Editing a nanobody against a DUF4406 domain-containing protein

The target was a DUF4406 domain-containing protein from Bacteroidia.

Target sequence: MIIYLSGITPDTDLKEIDRLKSHIMELGYTIFNPEDKSFNQLSWAENLQNRLGFLSSSNAIYMLPNWRDSIMARIELTAAMSDKIPACFSLEDINKLITTLDG

Starting nanobody, numbered sequentially like the target: QVQLQESGGGLVQAGGSLRLSCAASGSLSDDYDMGWYRQAPGKLRELVAAIFMETKKVYADSVKGRFTISRDNAKNTVYLQMNSLKAEDTAVYYCNAVDFGEGYFKAYWGQGTQVTVSS

Predicted structure:
């Protein structure tokens, strides 16, 4: 199960990201951070297109707390809703999703 | 419940102009985005232009300089001015609104309006 991280902003607490990654990895699942794939030479629109491609291959999207401040995250959430990719806003949401998929 | 009503589509010659309108009825919060997507036959739906967080405008690379998005916040209406139209702009244009208000987030789609650009 691949969980796509959305909503990384300059205000994002990197220690919280590390705790989230650790929790999800302990459950045996993968986190995908799209910031690892962004390129400075591509346009904003091209980077968005690449991100949406990776999102489409993911099983869920995880919305970080500051996601409302990110245009990219708002678009990613809209695409996830349109593609019926589950959205999670907390670790509790992840746990509920895992229970549904494993059941 | 929010409903989106598109208008302004039609047939136009290449080089011409059209202005699309999309009015949202119902209850939107103070935190919503509106924009336009399009879909040509055999292609995926693509973002054309949108306004995020009231004022932040984005455009697809293919329409920059030719299309202008604007919003009338008092009427919950978004407009797309399409100038210098090309055959490649032929598509069904869909209005989209996403309400990011506290405690909920919902996406709404219009039924679409056909834009056809003839040579």
């Amino acid at each position: 199960m691949i969980i796509y991280l959305s909503g990384i902003t300059p205000d994002t607490d990197l220690k919280e990201i590390d705790r989230l990654k650790s929790h999800i990895m302990e459950l045996g699942y993968t986190i995908f951070n799209p910031e690892d794939k962004s390129f400075n030479q591509l346009s904003w629109a091209e980077n968005l297109q690449n991100r949406l491609g990776f999102l489409s291959s993911s099983n869920a999207i995880y919305m970080l707390p500051n996601w409302r401040d990110s245009i990219m995250a708002r678009i990613e959430l809209t695409a996830a809703m349109s593609d019926k990719i589950p959205a999670c806003f907390s670790l509790e949401d992840i746990n509920k999703l895992i229970t549904t998929l494993d059941g | 419940q929010v409903q989106l009503q598109e208008s302004g589509g039609g047939l136009v010659q290449a080089g011409g102009s059209l202005r699309l309108s999309c009015a949202a009825s119902g209850s939107l919060s103070d935190d919503y985005d509106m924009g336009w997507y399009r879909q040509a036959p055999g292609k995926l739906r693509e973002l054309v232009a949108a306004i995020f967080m009231e004022t932040k405008k984005v455009y697809a690379d293919s329409v920059k300089g030719r299309f202008t998005i604007s919003r009338d916040n008092a009427k919950n209406t978004v407009y797309l001015q399409m100038n210098s139209l090309k055959a490649e702009d032929t598509a069904v244009y869909y209005c989209n609104a996403v309400d990011f208000g506290e405690g909920y987030f919902k996406a709404y789609w219009g039924q679409g309006t056909q834009v056809t650009v003839s040579s």

Nothing here was measured; every structure and every effect on binding is a prediction.

The first candidate carried F52I in CDR2, and predicted affinity rose sharply. F52 had rested against the target's I71, R74 and I75, whereas isoleucine kept only the two isoleucines. A compact aliphatic side chain may fit this hydrophobic patch more comfortably than a broad ring. The candidate became the current lead.

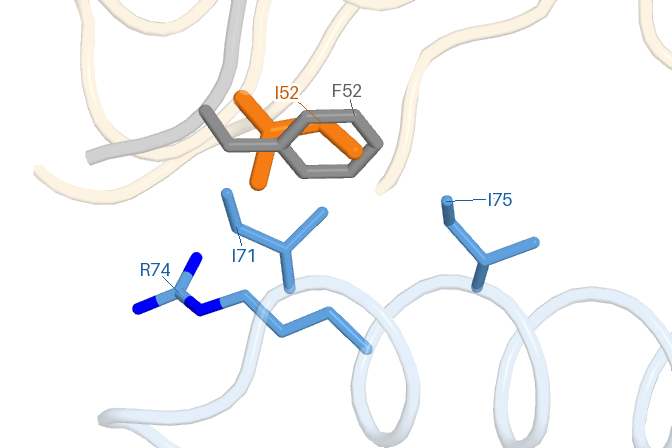
F52I beside the target's I71, R74 and I75, with the old side chain in gray, the new one in orange and target residues in blue. Only one of the repeated predictions is pictured each time, with dashes for its possible hydrogen bonds; the description keeps to bonds found in a majority of the models.

Variant D33E (CDR1) with F100L (CDR3) showed a large loss in computed affinity. In the lead, D33 formed a salt bridge with the target's R74, while F100 lay against W67, R74 and L77 and made a backbone hydrogen bond to R68. The variant could not be placed reliably on the target, and either the longer acid or the missing ring could have been responsible.

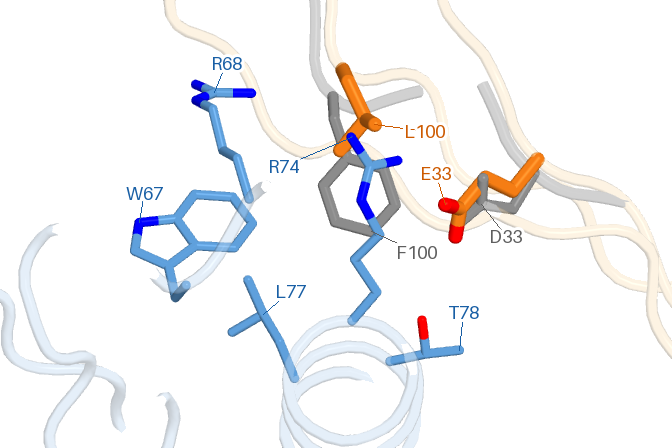
D33E and F100L, overlaid on the lead's pose, near the target's W67, R68, R74 and L77.

Introduced alone, F100H was predicted to impair binding. Histidine still touched the target's W67 and R74 but lost L77 and the backbone hydrogen bond to R68. Its smaller, more polar ring probably filled this partly hydrophobic site less well.

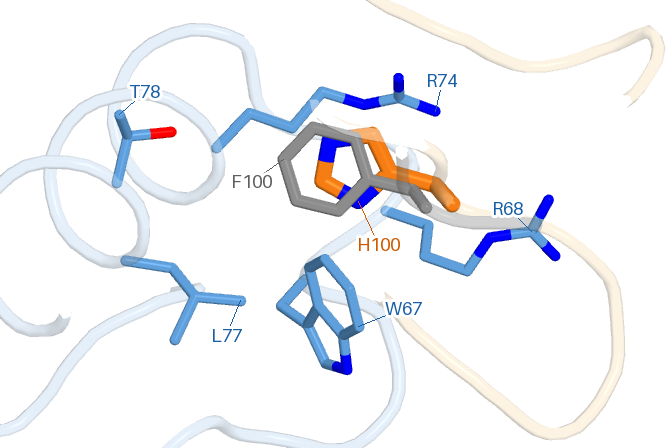
F100H with the target's W67, R68, R74 and L77.

For M53V in CDR2 with A107V in CDR3, predicted affinity stayed about level. M53 had lain across the target's D69, I71 and R74, whereas valine only grazed R74. V107 kept alanine's contact with the target's M81, and the binder's W109 gained a hydrogen bond to S82. The lead was retained.

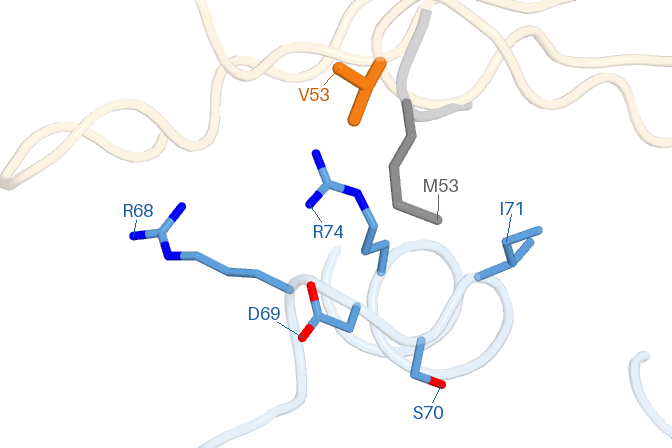
M53V near the target's D69, I71 and R74.

A107V by itself gave essentially no change in computed affinity and was not kept. Valine met the target's M81 just as alanine had. By comparison with the previous candidate, M53V also appeared to cost little.

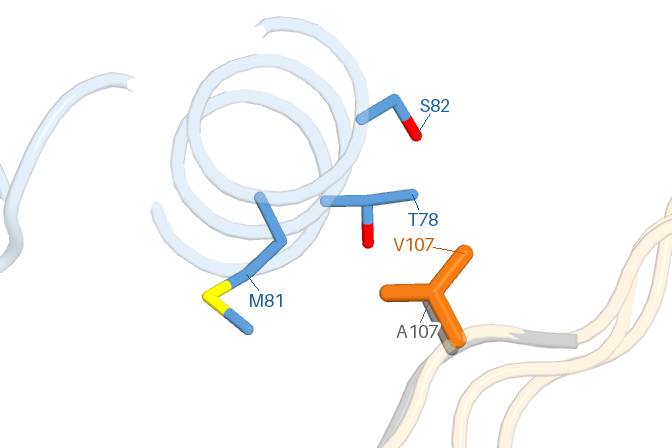
A107V beside the target's T78, M81 and S82.

Together, D33N and the CDR3 edit V98P were predicted to weaken binding severely, and no dependable pose emerged. Asparagine removed the charge that paired with the target's R74. Proline replaced a valine that sat against T78 and may have distorted the loop, but the two effects could not be separated.

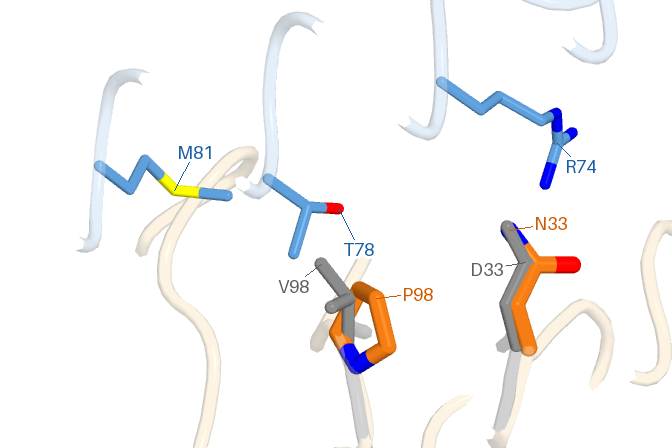
D33N and V98P, overlaid on the lead's pose, near the target's R74, T78 and M81.

With V58L and Y59K in CDR2, predicted affinity fell steeply. Leucine kept valine's contact with the target's W44 and also reached I71 and I75, while lysine, like tyrosine, only brushed A45. The binder's F100 lost its contact with L77. Extra bulk may have shifted the binder, although Y59K could also have done the harm.

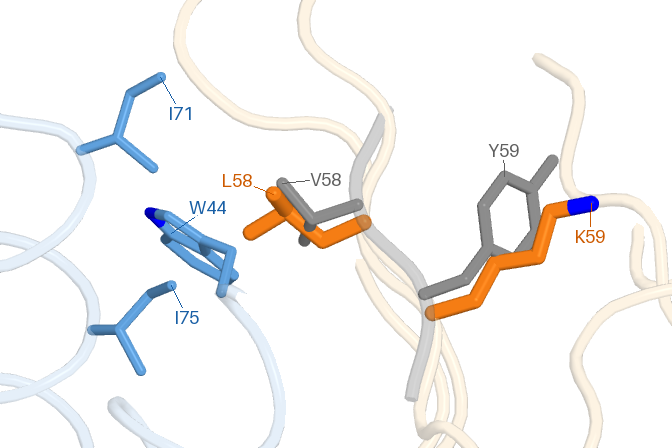
V58L and Y59K, with the target's W44, I71 and I75.

The candidate pairing D33N with F100Y suffered a large loss in modelled affinity and had no trustworthy pose. Tyrosine added a hydroxyl to the ring that had lain against the target's W67, R74 and L77. Because the charge facing R74 was removed too, this said little about tyrosine itself.

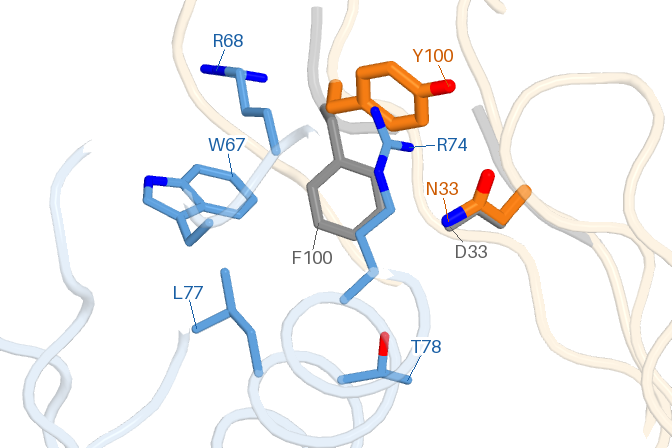
D33N and F100Y, overlaid on the lead's pose, near the target's W67, R68, R74 and L77.

In this binder, V58A was expected to impair binding. Alanine still touched the target's W44, so no partner was lost, but a lone methyl group presumably covered less of the tryptophan ring than valine did.

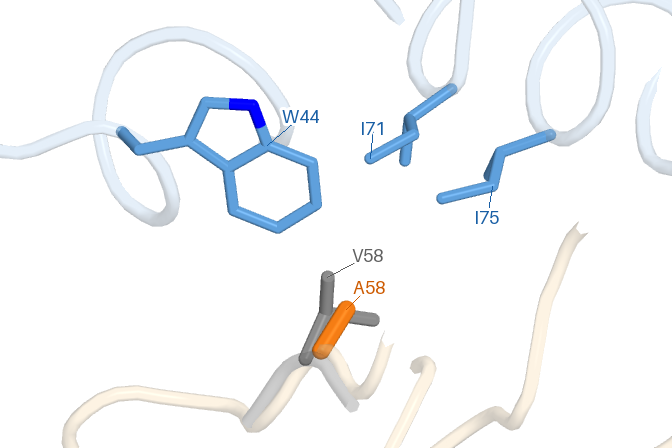
V58A beside the target's W44, I71 and I75.

F100E sent predicted affinity far down. Glutamate formed a salt bridge with the target's R68 but gave up the ring's contacts with W67, R74 and L77, along with the backbone hydrogen bond. The binder's D31 lost its own bridge to R68, so one ion pair merely replaced another. New contacts from the binder's I52, V98 and F105 apparently could not compensate for the missing ring.

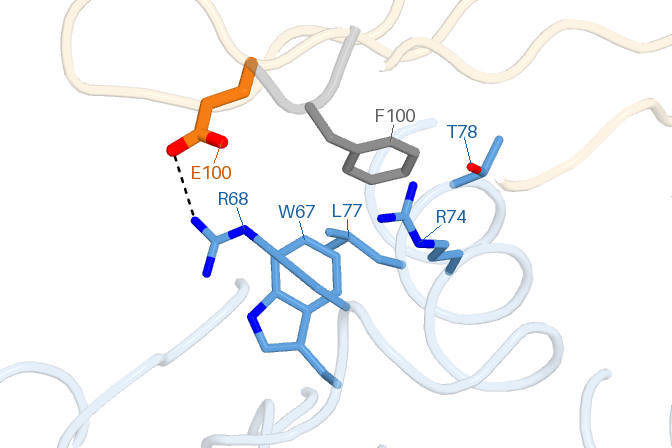
F100E with the target's W67, R68, R74 and L77.

Variant I52T with V58A showed a loss in computed affinity. Threonine kept the target's I71 but lost I75, A58 touched W44 and I71, and the binder's M53 came away from D69, I71 and R74. Since V58A was already unfavorable alone, threonine's share was unclear.

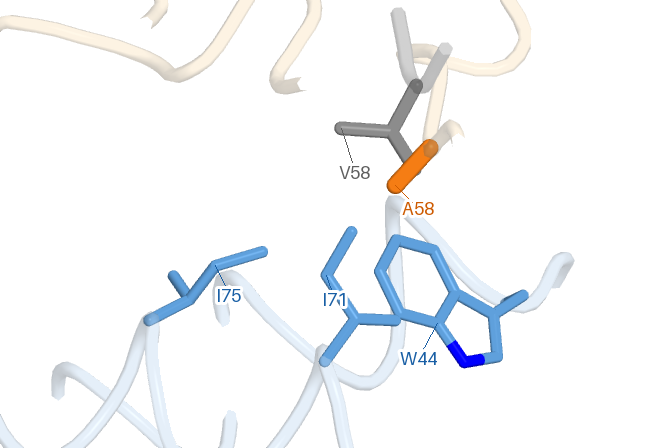
V58A near the target's W44, I71 and I75.

Introducing Y104T and F105H into CDR3 improved predicted binding. Neither residue at 104 touched the target consistently. F105 had contacted the target's W67, L77, M81 and F89; histidine kept W67 and F89 and added a hydrogen bond to R68, while the binder's W109 gained one to S82. A ring that can also hydrogen bond plausibly suits this spot, though neither edit was tested alone. Both entered the current lead.

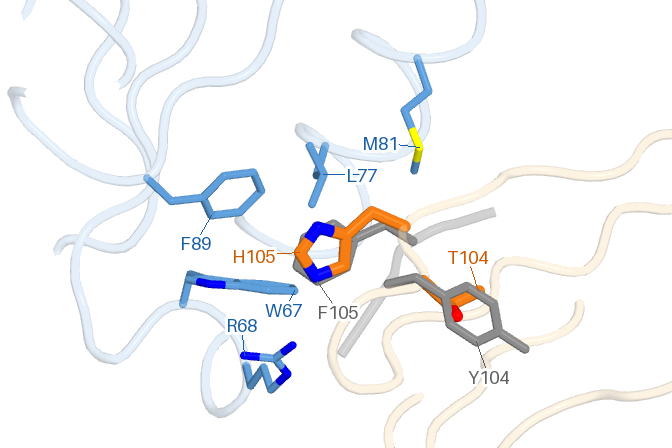
Y104T and F105H, with the target's W67, R68, L77, M81 and F89.

With N96Q and V98F in CDR3, predicted affinity went down. Glutamine, like asparagine, only skimmed the target's T78. Phenylalanine extended valine's contact with T78 to L77 and M81, so lost contacts did not explain the result. The ring may have crowded the site, or glutamine may have unsettled the loop's base.

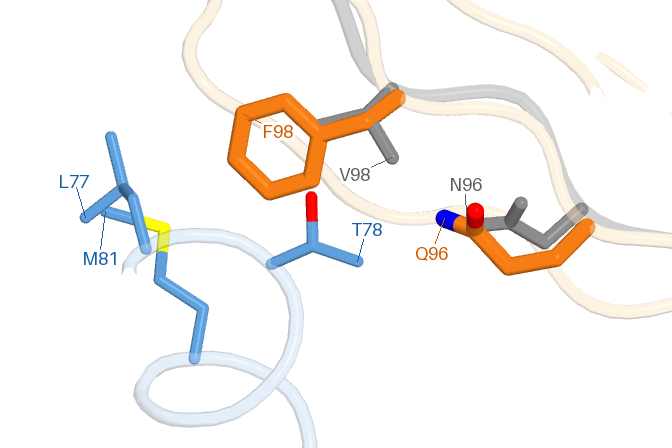
N96Q and V98F, with the target's L77, T78 and M81.

Variant D33S with F100L showed a large predicted loss in affinity, with no convincing placement on the target. It removed both the charge and the aromatic ring that had met the target's R74, again leaving the cause ambiguous.

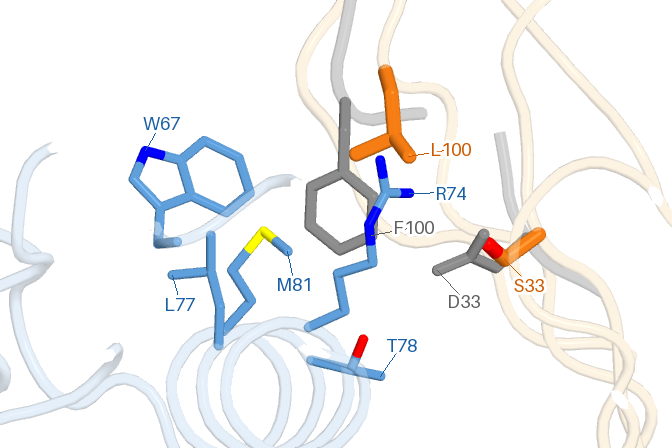
D33S and F100L, overlaid on the lead's pose, near the target's W67, R74 and L77.

On its own, D33S was predicted to impair binding severely, and the pose was again uncertain. Short, neutral serine cannot form a salt bridge with the target's R74, which suggested that this pairing anchored the interface. The position 33 edits might therefore have accounted for the earlier uncertain poses, whatever accompanied them.

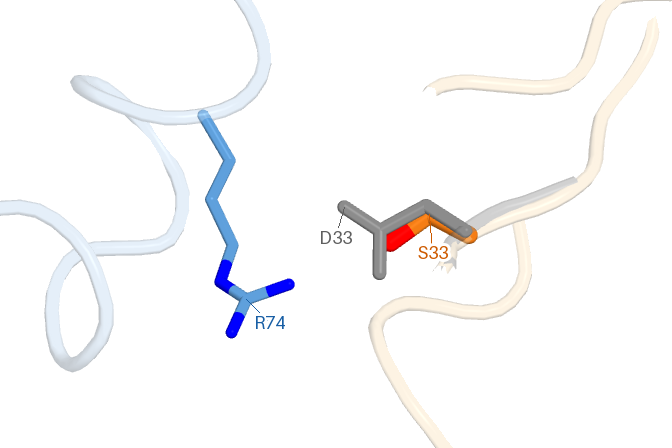
D33S, overlaid on the lead's pose, near the target's R74.

For M53G, computed affinity dropped. Glycine lost methionine's contacts with the target's D69 and I71 and scarcely reached R74. Valine had shed the same contacts at little apparent cost, so the difference may have come from glycine making CDR2 too flexible.

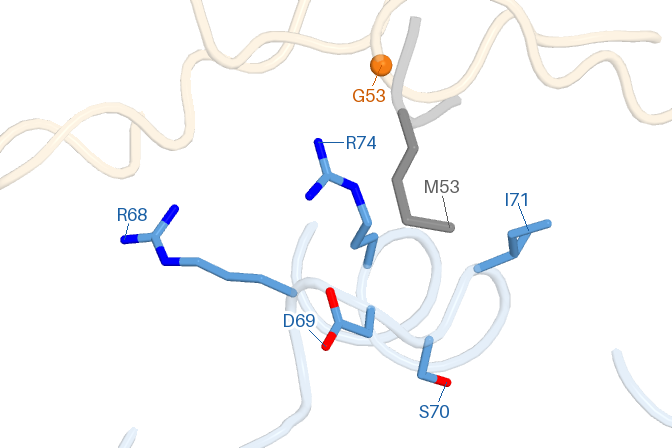
M53G near the target's D69, I71 and R74.

The candidate combining M34V in CDR1 with A107V showed a gain in predicted affinity. Position 34 had no lasting target contact before or after. V107 kept the target's M81 and added T78; the binder's F100 gained M81, while I52 lost I75. A107V had been neutral in an earlier lead, so the gain could reflect an indirect effect of M34V, the combination, or the altered CDR3. Both edits joined the current lead.

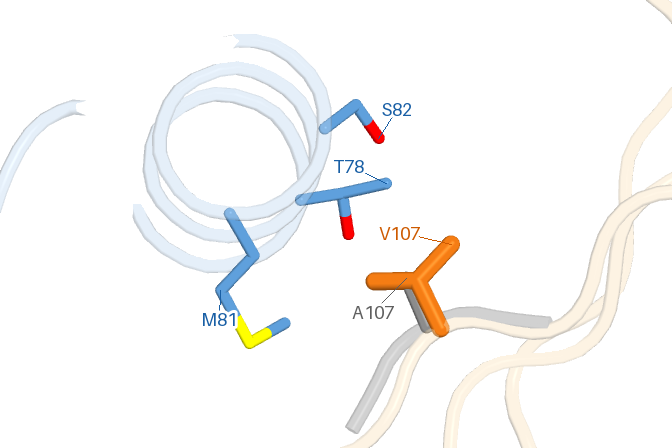
A107V with the target's T78, M81 and S82.

Introduced together, I52D and V98A weakened modelled binding. I52, which by then touched the target's I71 and R74, gave way to an aspartate bridging to R74, and A98 retained little of valine's contact with T78. The binder's D33 pressed closer against R74 and V58 reached I71, but M53 lost D69, I71 and R74. The added salt bridge seemingly did not repay the lost nonpolar contact, though neither edit could be blamed individually.

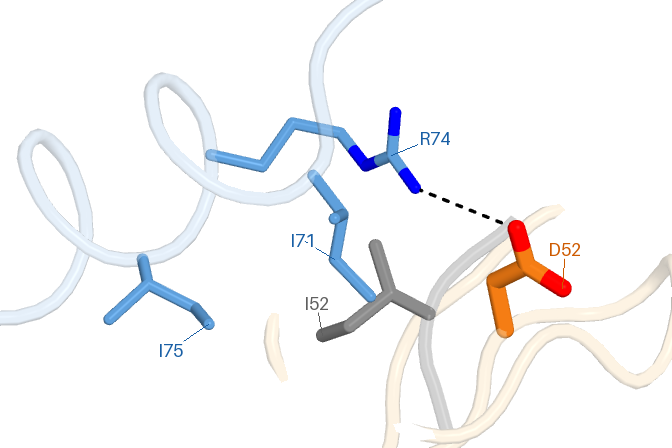
I52D beside the target's I71, R74 and I75.

The best design overall carried M34V, F52I, Y104T, F105H and A107V. Its interface was confidently modelled, and it was predicted to bind far better than the starting nanobody.

Final sequence: QVQLQESGGGLVQAGGSLRLSCAASGSLSDDYDVGWYRQAPGKLRELVAAIIMETKKVYADSVKGRFTISRDNAKNTVYLQMNSLKAEDTAVYYCNAVDFGEGTHKVYWGQGTQVTVSS

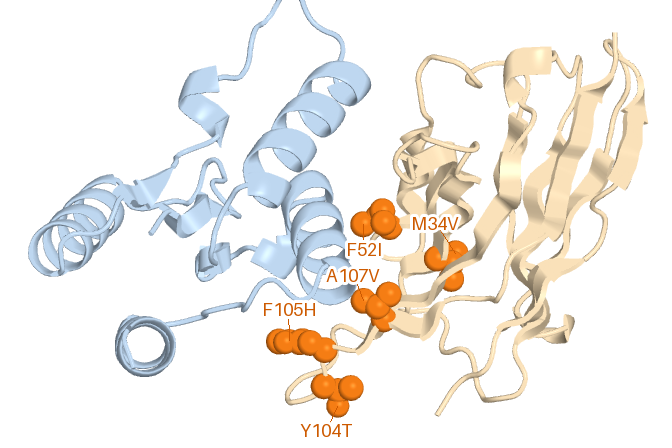
The whole final complex, with the target in pale blue, the binder in pale orange and side chains that differ from the start as orange spheres.

The predictions favor a binder organized around the target's R74, with aspartate at binder position 33 to pair with it and phenylalanine at 100 to cover it along with W67, L77 and M81. Around that core they favor modest aliphatic side chains: isoleucine at 52 against the target's I71, valine at 58 against W44, and valine at 98 against T78. Binder position 53 accepted methionine or valine, and 107 accepted alanine or valine beside the target's M81.

Polar groups were favored around this core. In the final model, the binder's H105 and E102 engaged the target's R68, D61 hydrogen bonded to S43 despite lying near the like-charged E46, and W109 bonded to S82. Their individual contributions remained untested, as did those of the binder's T104 and V34.

The predictions argue against replacing the binder's D33, putting histidine or glutamate at 100, returning to phenylalanine at 52, or trimming 58 to alanine or 53 to glycine. Larger side chains at 58 and 98 and polar ones at 52 were also disfavored, though only in paired edits. Overall, the models favored close nonpolar fit around the existing salt bridge to R74 over added bulk or charge.